Student: The target is a DUF2489 domain-containing protein from Weeksellaceae, possibly just one domain of it. Its sequence is: MNKFELIKRDNIIKKMVSNSRAILTKQIDFVEGCFKMKVLIGNVTYIKPIDNIDLEIFSVFYHKMAFYPVGDEKEEYNKEFLEKLNLKIQLILDEFEKPILDKCEEIIKNSIF

The starting design is an 87-residue minibinder: MVEEFVRELVEVFLYGLGERSAEERAERAHKVLRALGYEVDLRDLEEIAEGRRSPEGFKAVPERRLRPDIPLDPFSRRFFRRVARLM

Predicted complex (target, then binder):
């Protein structure tokens, strides 16, 4: 990994830490923050994977949620359809919120590389 | 698989999008599927949106090449970017 790639990768890691704080403090919508984390993990992995922390939960969550609306996208949906979706979304959130918040704390407290 | 991926997309666009006409919903779905690299017939999507055809067994032929040059409205563009990452 050359010096340019090292600097770029370190910047992505800094964004992962910042995004983890944003999720924990609710500065970003939880689902939007998780989707952003999946993108950041993909970007860092393209250079060199992080191998000292397991980040798979963000990929699993992404695959379960990718077809569902986030934030103001819900305004595009008809009410009846969205009500049914929200029930499914809440089940996924009930399963994933605590483990993801715990992982976000792990990202902040540990030196990931 | 491919069929489940396409069916979920079709259901979101054709059944889930709000007060839009069946024609408009079908046009949006058509553009997103083409952007994802699928060959798809707009008339089939219109029939599904109008309730004249089931999305079960709907076929879209994969061409494997993403077409990000296809113009998409803001909602469809965000949706495209998110689901393209599954591919």
């Amino acid at each position: 990994m050359n010096k340019f790639e090292l600097i770029k990768r370190d910047n992505i890691i800094k964004k992962m830490v910042s995004n983890s704080r944003a999720i924990l403090t609710k500065q970003i919508d939880f689902v939007e923050g998780c989707f952003k984390m999946k993108v950041l993990i993909g970007n860092v992995t393209y250079i060199k994977p992080i191998d000292n922390i397991d980040l798979e939960i963000f990929s699993v969550f992404y695959h379960k949620m990718a077809f569902y609306p986030v934030g103001d996208e819900k305004e595009e949906y008809n009410k009846e359809f969205l009500e049914k979706l929200n029930l499914k979304i809440q089940l996924i959130l009930d399963e994933f919120e605590k483990p993801i918040l715990d992982k976000c704390e792990e990202i902040i407290k540990n030196s990931i590389f | 698989m491919v069929e489940e991926f396409v069916r979920e997309l079709v259901e979101v666009f054709l059944y889930g999008l709000g007060e839009r006409s069946a024609e408009e919903r079908a046009e949006r779905a058509h553009k997103v599927l083409r952007a994802l690299g699928y060959e798809v017939d707009l008339r089939d999507l219109e029939e599904i949106a109008e309730g004249r055809r089931s999305p079960e067994g709907f076929k879209a032929v994969p061409e494997r090449r993403l077409r990000p040059d296809i113009p998409l409205d803001p909602f469809s563009r965000r949706f495209f970017r998110r689901v393209a990452r599954l591919m």

What is the site like?

Tutor: It spans helices and loops, with aromatic residues such as Tyr62, Phe67 and Tyr77 beside the acidic Asp72, Glu73 and Glu76. The binder meets it with helix 1, the following loop and helix 4. All structures and binding effects here are computed, not measured.

Student: In the first trial, is the binder with tryptophan in place of Val83 worse at binding than the start?

Tutor: Yes, it is predicted to be far worse. On helix 4, valine rests against the target's Phe67. Tryptophan keeps that contact and hydrogen-bonds to the target's Ala66 backbone, but the binder's Arg82 loses its own bond there. The bulky ring may be crowding its neighbor. The start remains the baseline, the best design so far.

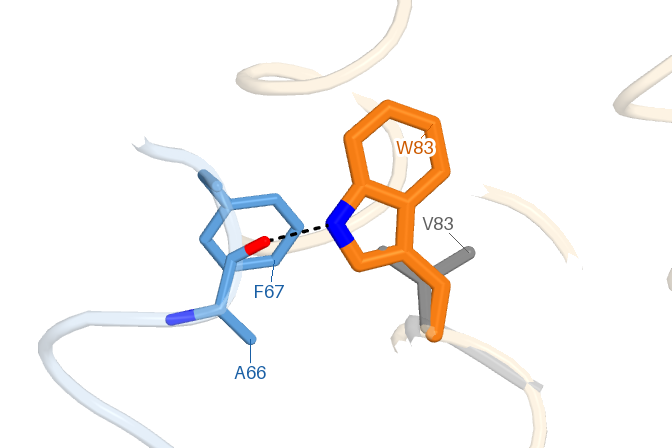
Tryptophan in place of Val83 near the target's Ala66 and Phe67, with the old side chain gray, the new one orange and target residues blue. Dashes in these pictures mark polar contacts in a single prediction; the text goes by what most predictions agree on, which may be fewer bonds.

Student: Say whether binding rises with glutamine in place of Glu8, threonine in place of Val12, glutamate in place of Arg65 and leucine in place of Met87.

Tutor: It does in the prediction, and this becomes the baseline. On helix 1, positions 8 and 12 still lie against the target's Phe67 and Tyr77, respectively. Loop positions 65 and 87 have no lasting target contact before or after. Removing a charge beside Phe67 might help, but no single substitution can take the credit.

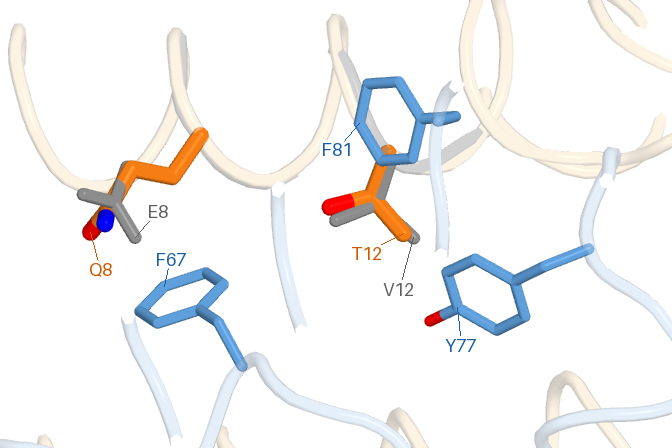
Threonine in place of Val12 and glutamine in place of Glu8, with the target's Phe67, Tyr77 and Phe81.

Student: What happens to binding with serine in place of each of Phe5, Thr12 and Arg85, and aspartate in place of Gly16?

Tutor: It is predicted to fall sharply, and no reliable bound arrangement emerges. In the baseline, Phe5 meets the target's Phe67, Thr12 its Tyr77, and Arg85 its Val39 and Tyr62, while Gly16 bonds to its Asn78 backbone. Serines probably cover too little of that surface, though aspartate may share the blame.

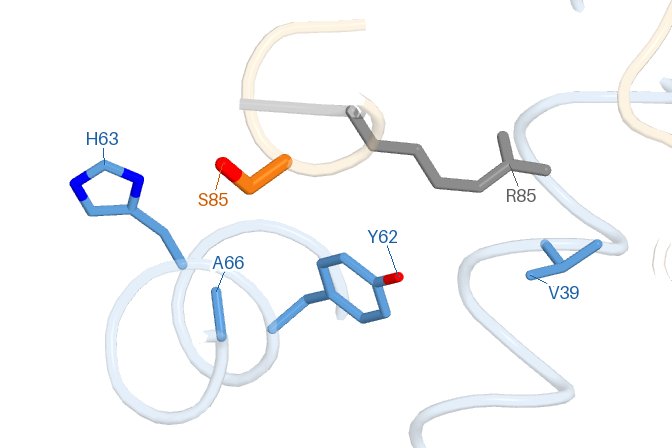
Serine in place of Arg85, with the target's Val39, Tyr62, His63 and Ala66.

Student: Is the variant with proline in place of Leu66 worse than the baseline?

Tutor: No, their predicted binding is comparable. Neither residue in this binder loop holds on to the target, and the baseline keeps leucine.

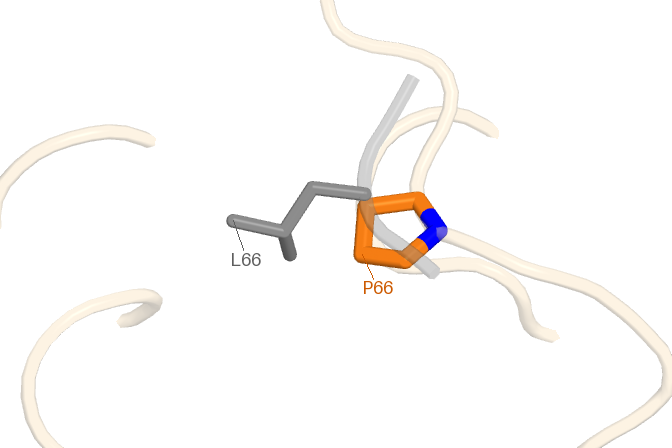
Proline in place of Leu66, with no target residue close enough to draw.

Student: Say whether glutamate in place of Leu86 raises binding.

Tutor: It doesn't; it greatly lowers predicted binding. This helix 4 leucine nestles among the target's Tyr62, His63, Ala66 and Phe67. Glutamate gains a hydrogen bond to His63 but lets go of Ala66 and Phe67. A charged group seems a poor match for this largely nonpolar patch.

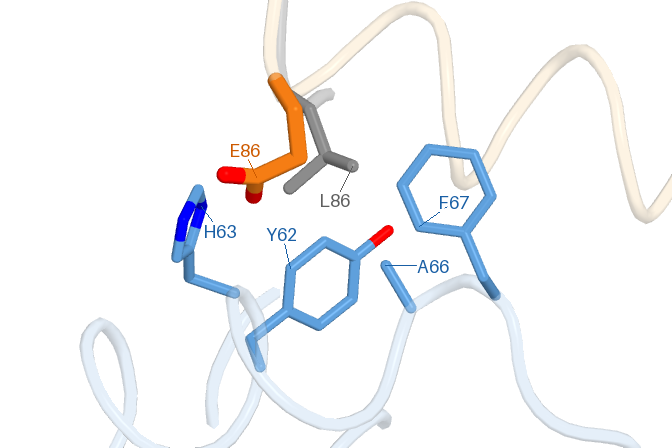
Glutamate in place of Leu86, with the target's Tyr62, His63, Ala66 and Phe67.

Student: What happens with proline in place of Met1?

Tutor: Binding is expected to stay put. The binder's first residue makes no stable target contact in either form, and methionine stays.

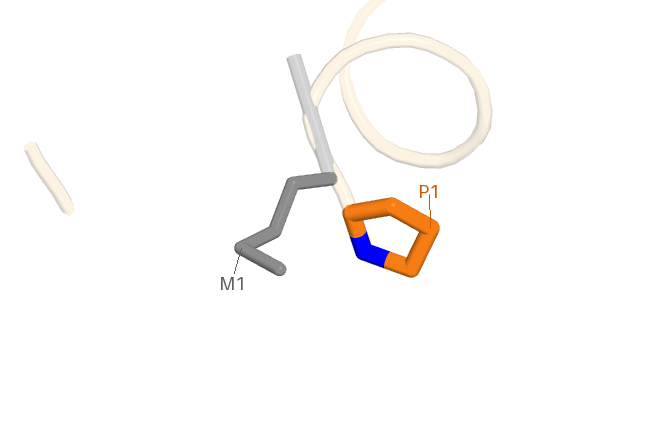
Proline in place of Met1, with no target residue in drawing range.

Student: Is binding worse with arginine in place of Gln8, isoleucine in place of Leu17, histidine in place of Phe79 and lysine in place of Arg82?

Tutor: Yes, far worse by prediction, with no trustworthy placement on the target. The baseline's Arg82 lies against the target's Phe35, Tyr62 and Ala66, hydrogen-bonds to the backbone of Ala66 and Tyr68, and pairs with Glu73. Lysine keeps the charge but lacks the branched tip that probably supports this network. Positions 8 and 79 also touch the target's Phe67, and 17 its Glu76, so the cause isn't isolated.

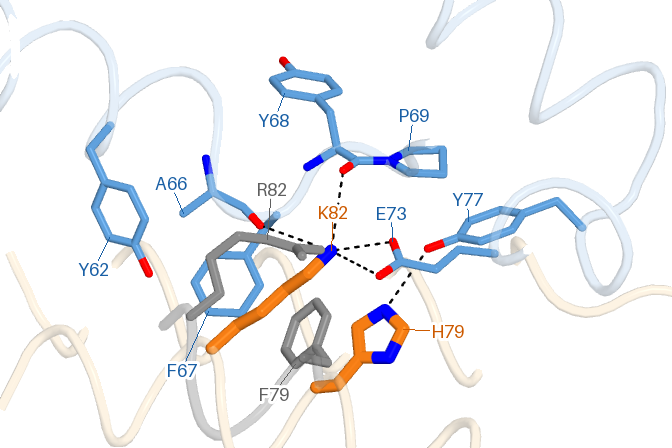
Lysine in place of Arg82 and histidine in place of Phe79, with target residues including Tyr62, Phe67 and Glu73.

Student: Say whether binding rises with asparagine in place of Arg20, tyrosine in place of both Phe75 and Arg85, and valine in place of Leu86.

Tutor: It doesn't; modelled binding drops steeply. Loop position 20 loses its salt bridge to the target's Glu76, and the shorter valine no longer reaches the target's Ala66 and Phe67. Tyr85 trades the target's Val39 for Lys38, while Tyr75 adds a hydrogen bond to the target's Tyr77. The losses apparently outweigh the gains.

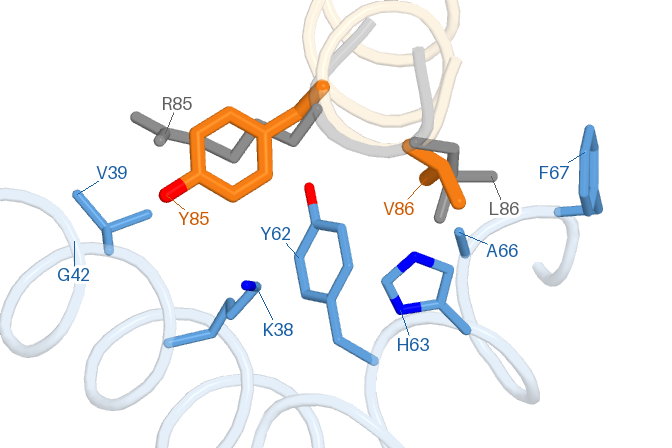
Valine in place of Leu86 and tyrosine in place of Arg85, with target residues including Lys38, Tyr62 and His63.

Student: What happens with phenylalanine in place of Tyr15, aspartate in place of Arg20, methionine in place of Phe75 and lysine in place of Arg81?

Tutor: Predicted binding goes far down, leaving the complex too uncertain to read. In the baseline, Tyr15 leans on the target's Phe81, Phe75 covers its Glu73, Glu76 and Tyr77, and Arg81 only grazes its Tyr62. One plausible problem is that Asp20 repels Glu76, which arginine attracts.

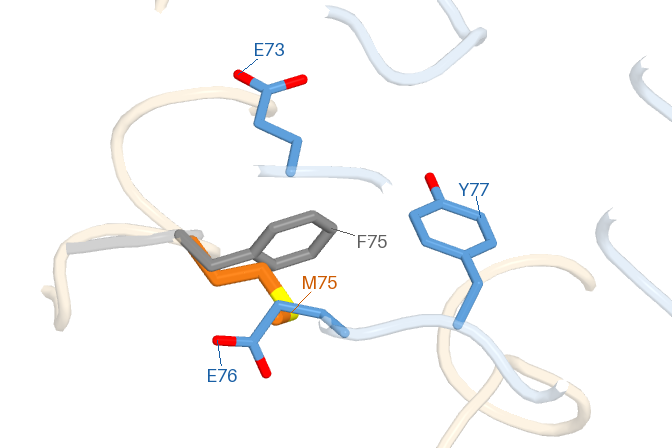
Methionine in place of Phe75, overlaid on the baseline's pose, with the target's Glu73, Glu76 and Tyr77.

Student: Is binding worse with tyrosine in place of Phe5, glutamate in place of Leu9, leucine in place of Tyr15 and isoleucine in place of Phe75?

Tutor: Yes, it is computed to be much worse, and the new contacts can't be assigned. Positions 5 and 9 turn more polar near the target's Phe67, while 15 and 75 lose the rings that meet its Phe81 and Tyr77. Any of these could matter.

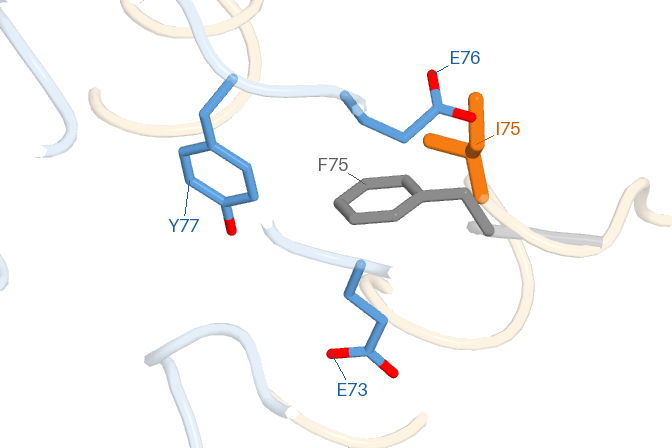
Isoleucine in place of Phe75, overlaid on the baseline's pose, with the target's Glu73, Glu76 and Tyr77.

Student: Say whether binding rises with isoleucine in place of Gln8, tyrosine in place of both Gly16 and Leu17, and leucine in place of Arg85.

Tutor: It doesn't; the prediction is far lower. Tyr16 reaches the target's Tyr77 and Phe81, but the backbone hydrogen bonds from binder positions 16 and 18 to the target's Asn78 and Glu76 disappear. Positions 12, 17 and 85 also lose packing, while 8 keeps its contact. Large rings may prevent the two backbones from lying close together.

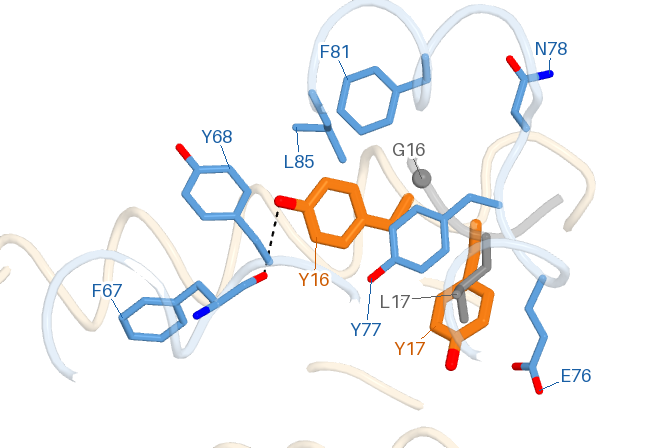
Tyrosine in place of Gly16 and Leu17, with target residues including Glu76, Tyr77, Asn78 and Phe81.

Student: What happens with phenylalanine in place of Leu86?

Tutor: Binding is expected to drop a long way. The ring retains the target's His63 but loses Tyr62, Ala66 and Phe67. Taken with the glutamate trial, this suggests the spot needs leucine's shape as well as its nonpolar character.

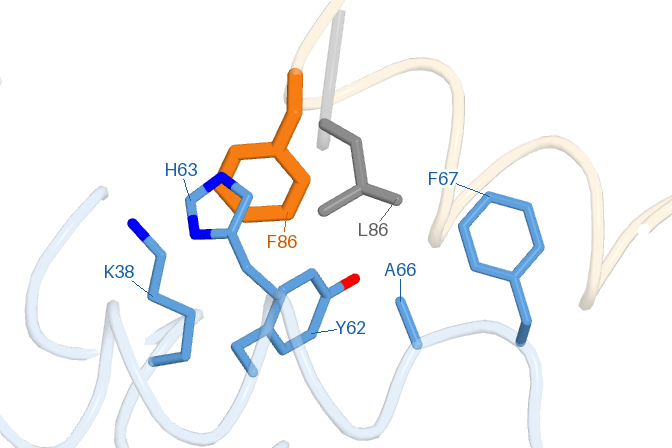
Phenylalanine in place of Leu86, with target residues including Tyr62, His63, Ala66 and Phe67.

Student: Is the variant with leucine in place of Phe58 worse than the baseline?

Tutor: No, it is predicted to be better, and it becomes the new baseline. Neither side chain at this loop position steadily touches the target, so the contacts don't explain the gain.

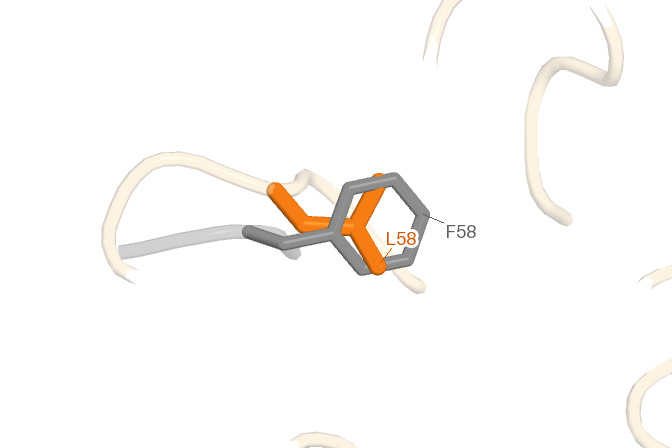
Leucine in place of Phe58, with no target residue near enough to show.

Student: Say whether binding rises with leucine in place of Phe5, arginine in place of Gly16, glutamate in place of Arg78 and lysine in place of Arg81.

Tutor: It doesn't; computed binding falls heavily, with no dependable structure for the complex. Glu78 would bring negative charge near the target's Asp72 and Glu73, and Arg16 would add bulk where glycine bonds to the target's Asn78. Either could hurt, but this trial can't separate the substitutions.

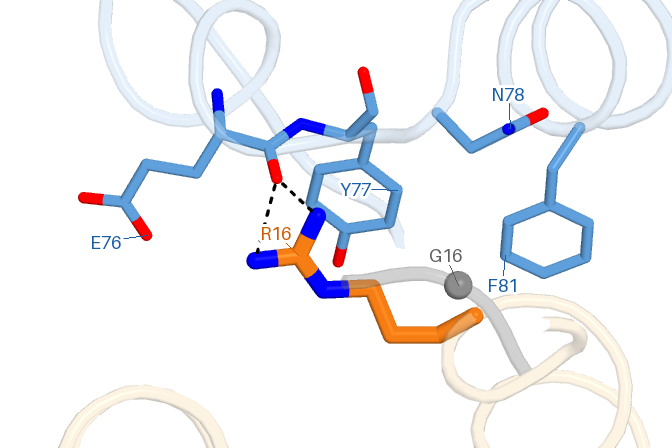
Arginine in place of Gly16, with the target's Glu76, Tyr77, Asn78 and Phe81.

Student: What happens with leucine in place of Phe79?

Tutor: Predicted binding stays about level. From helix 4, leucine still meets the target's Phe67, and the binder's Leu9 now joins in. A nonpolar side chain without a ring seems sufficient, though the baseline keeps phenylalanine.

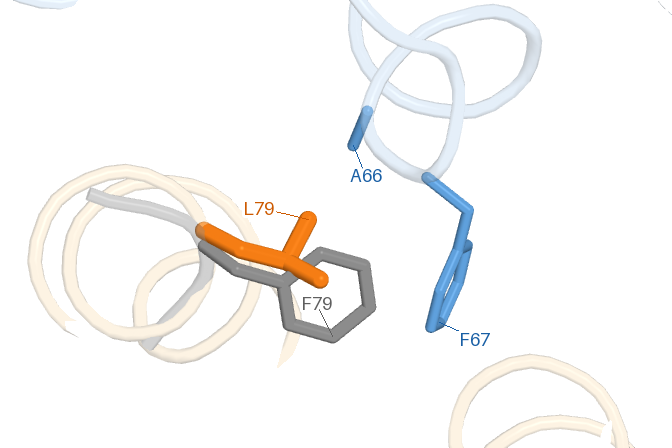
Leucine in place of Phe79, with the target's Ala66 and Phe67.

Student: Is binding worse with valine in place of Leu17, asparagine in place of Arg82, leucine in place of Val83 and lysine in place of Arg85?

Tutor: Yes, far worse as modelled. Of arginine's whole network, Asn82 keeps only the bond from its backbone to the target's Tyr62. Leu83 preserves valine's contacts, but Val17 draws away from the target's Glu76, which also loses its salt bridge to the binder's Arg20, and Lys85 gives up the target's Lys38 and Val39. The short, neutral asparagine is a likely contributor, though it doesn't come alone.

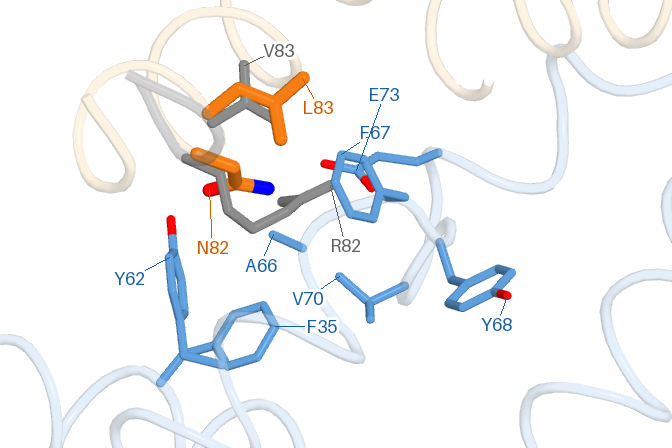
Asparagine in place of Arg82 and leucine in place of Val83, with target residues including Tyr62, Ala66, Phe67 and Glu73.

Student: Say whether arginine in place of Phe75 raises binding.

Tutor: It doesn't; it lowers predicted binding. This helix 4 arginine forms salt bridges with the target's Asp72, Glu75 and Glu76, but gives up the ring's packing against Glu73 and Tyr77. Other contacts appear elsewhere, while the binder's Tyr15 loses its backbone bond to the target's Asn78. Salt bridges compete with water, so they may not repay the lost packing.

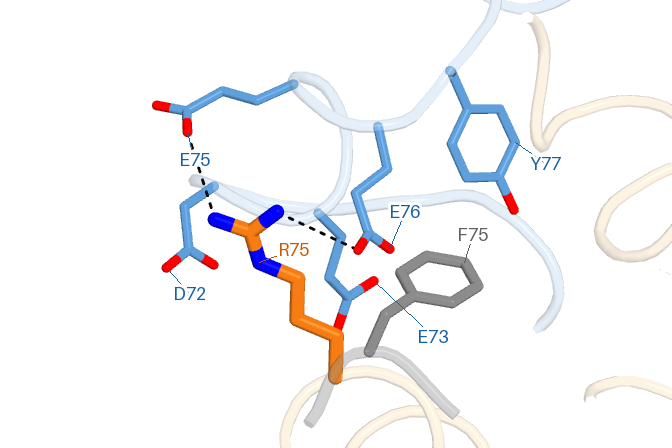
Arginine in place of Phe75, with the target's Asp72, Glu73, Glu75, Glu76 and Tyr77.

Student: What happens with lysine in place of Arg78?

Tutor: Binding is expected to stay much the same. On helix 4, the baseline's arginine only brushes the target's Asp72 and Glu73, whereas lysine forms salt bridges with both. Either positive residue seems acceptable, and arginine stays.

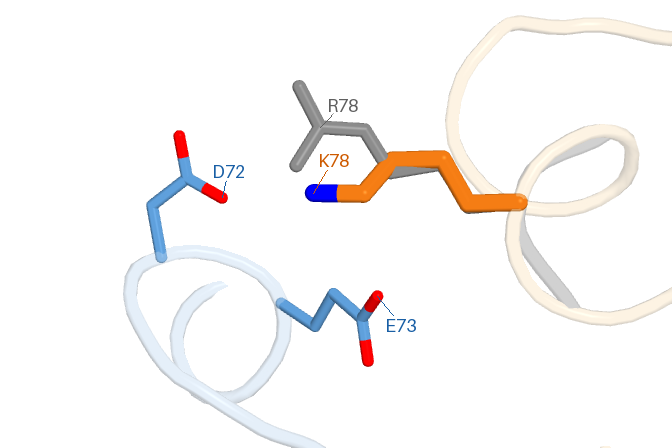
Lysine in place of Arg78, with the target's Asp72 and Glu73.

Student: Which design comes out best overall?

Tutor: The one carrying Gln8, Thr12, Leu58, Glu65 and Leu87. It is predicted to bind better than the start, and its interface is modelled with confidence. Its sequence is: MVEEFVRQLVETFLYGLGERSAEERAERAHKVLRALGYEVDLRDLEEIAEGRRSPEGLKAVPERELRPDIPLDPFSRRFFRRVARLL

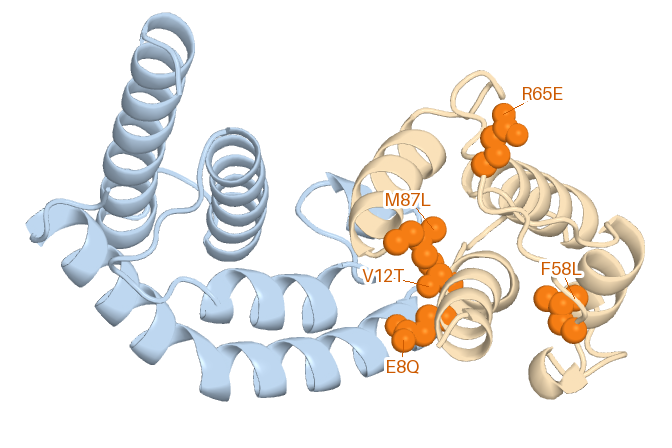
The whole final complex, with the target pale blue, the binder pale orange and side chains that differ from the start as orange spheres.

Student: So what does this target want from a binder?

Tutor: On helix 4, single substitutions give the clearest guidance. The predictions favor leucine at 86 against the target's Tyr62, His63, Ala66 and Phe67, compact valine at 83, and phenylalanine at 75 against its Tyr77. Position 79 accepts phenylalanine or leucine, and 78 arginine or lysine.

With less certainty, because the evidence comes from grouped substitutions, they favor arginine at 82 for its hydrogen-bond network, at 85 for packing and at 20 for pairing with the target's Glu76. The same goes for aromatic rings at 5 and 15, and for glycine at 16, where the two backbones meet. Neutral, polar Gln8 and Thr12 fit as part of their group, and Leu58 helps without steady target contact.

The predictions argue against glutamate or phenylalanine at 86, tryptophan's bulk at 83, probably large side chains at 16, and trading snug nonpolar packing for extra salt bridges or hydrogen bonds.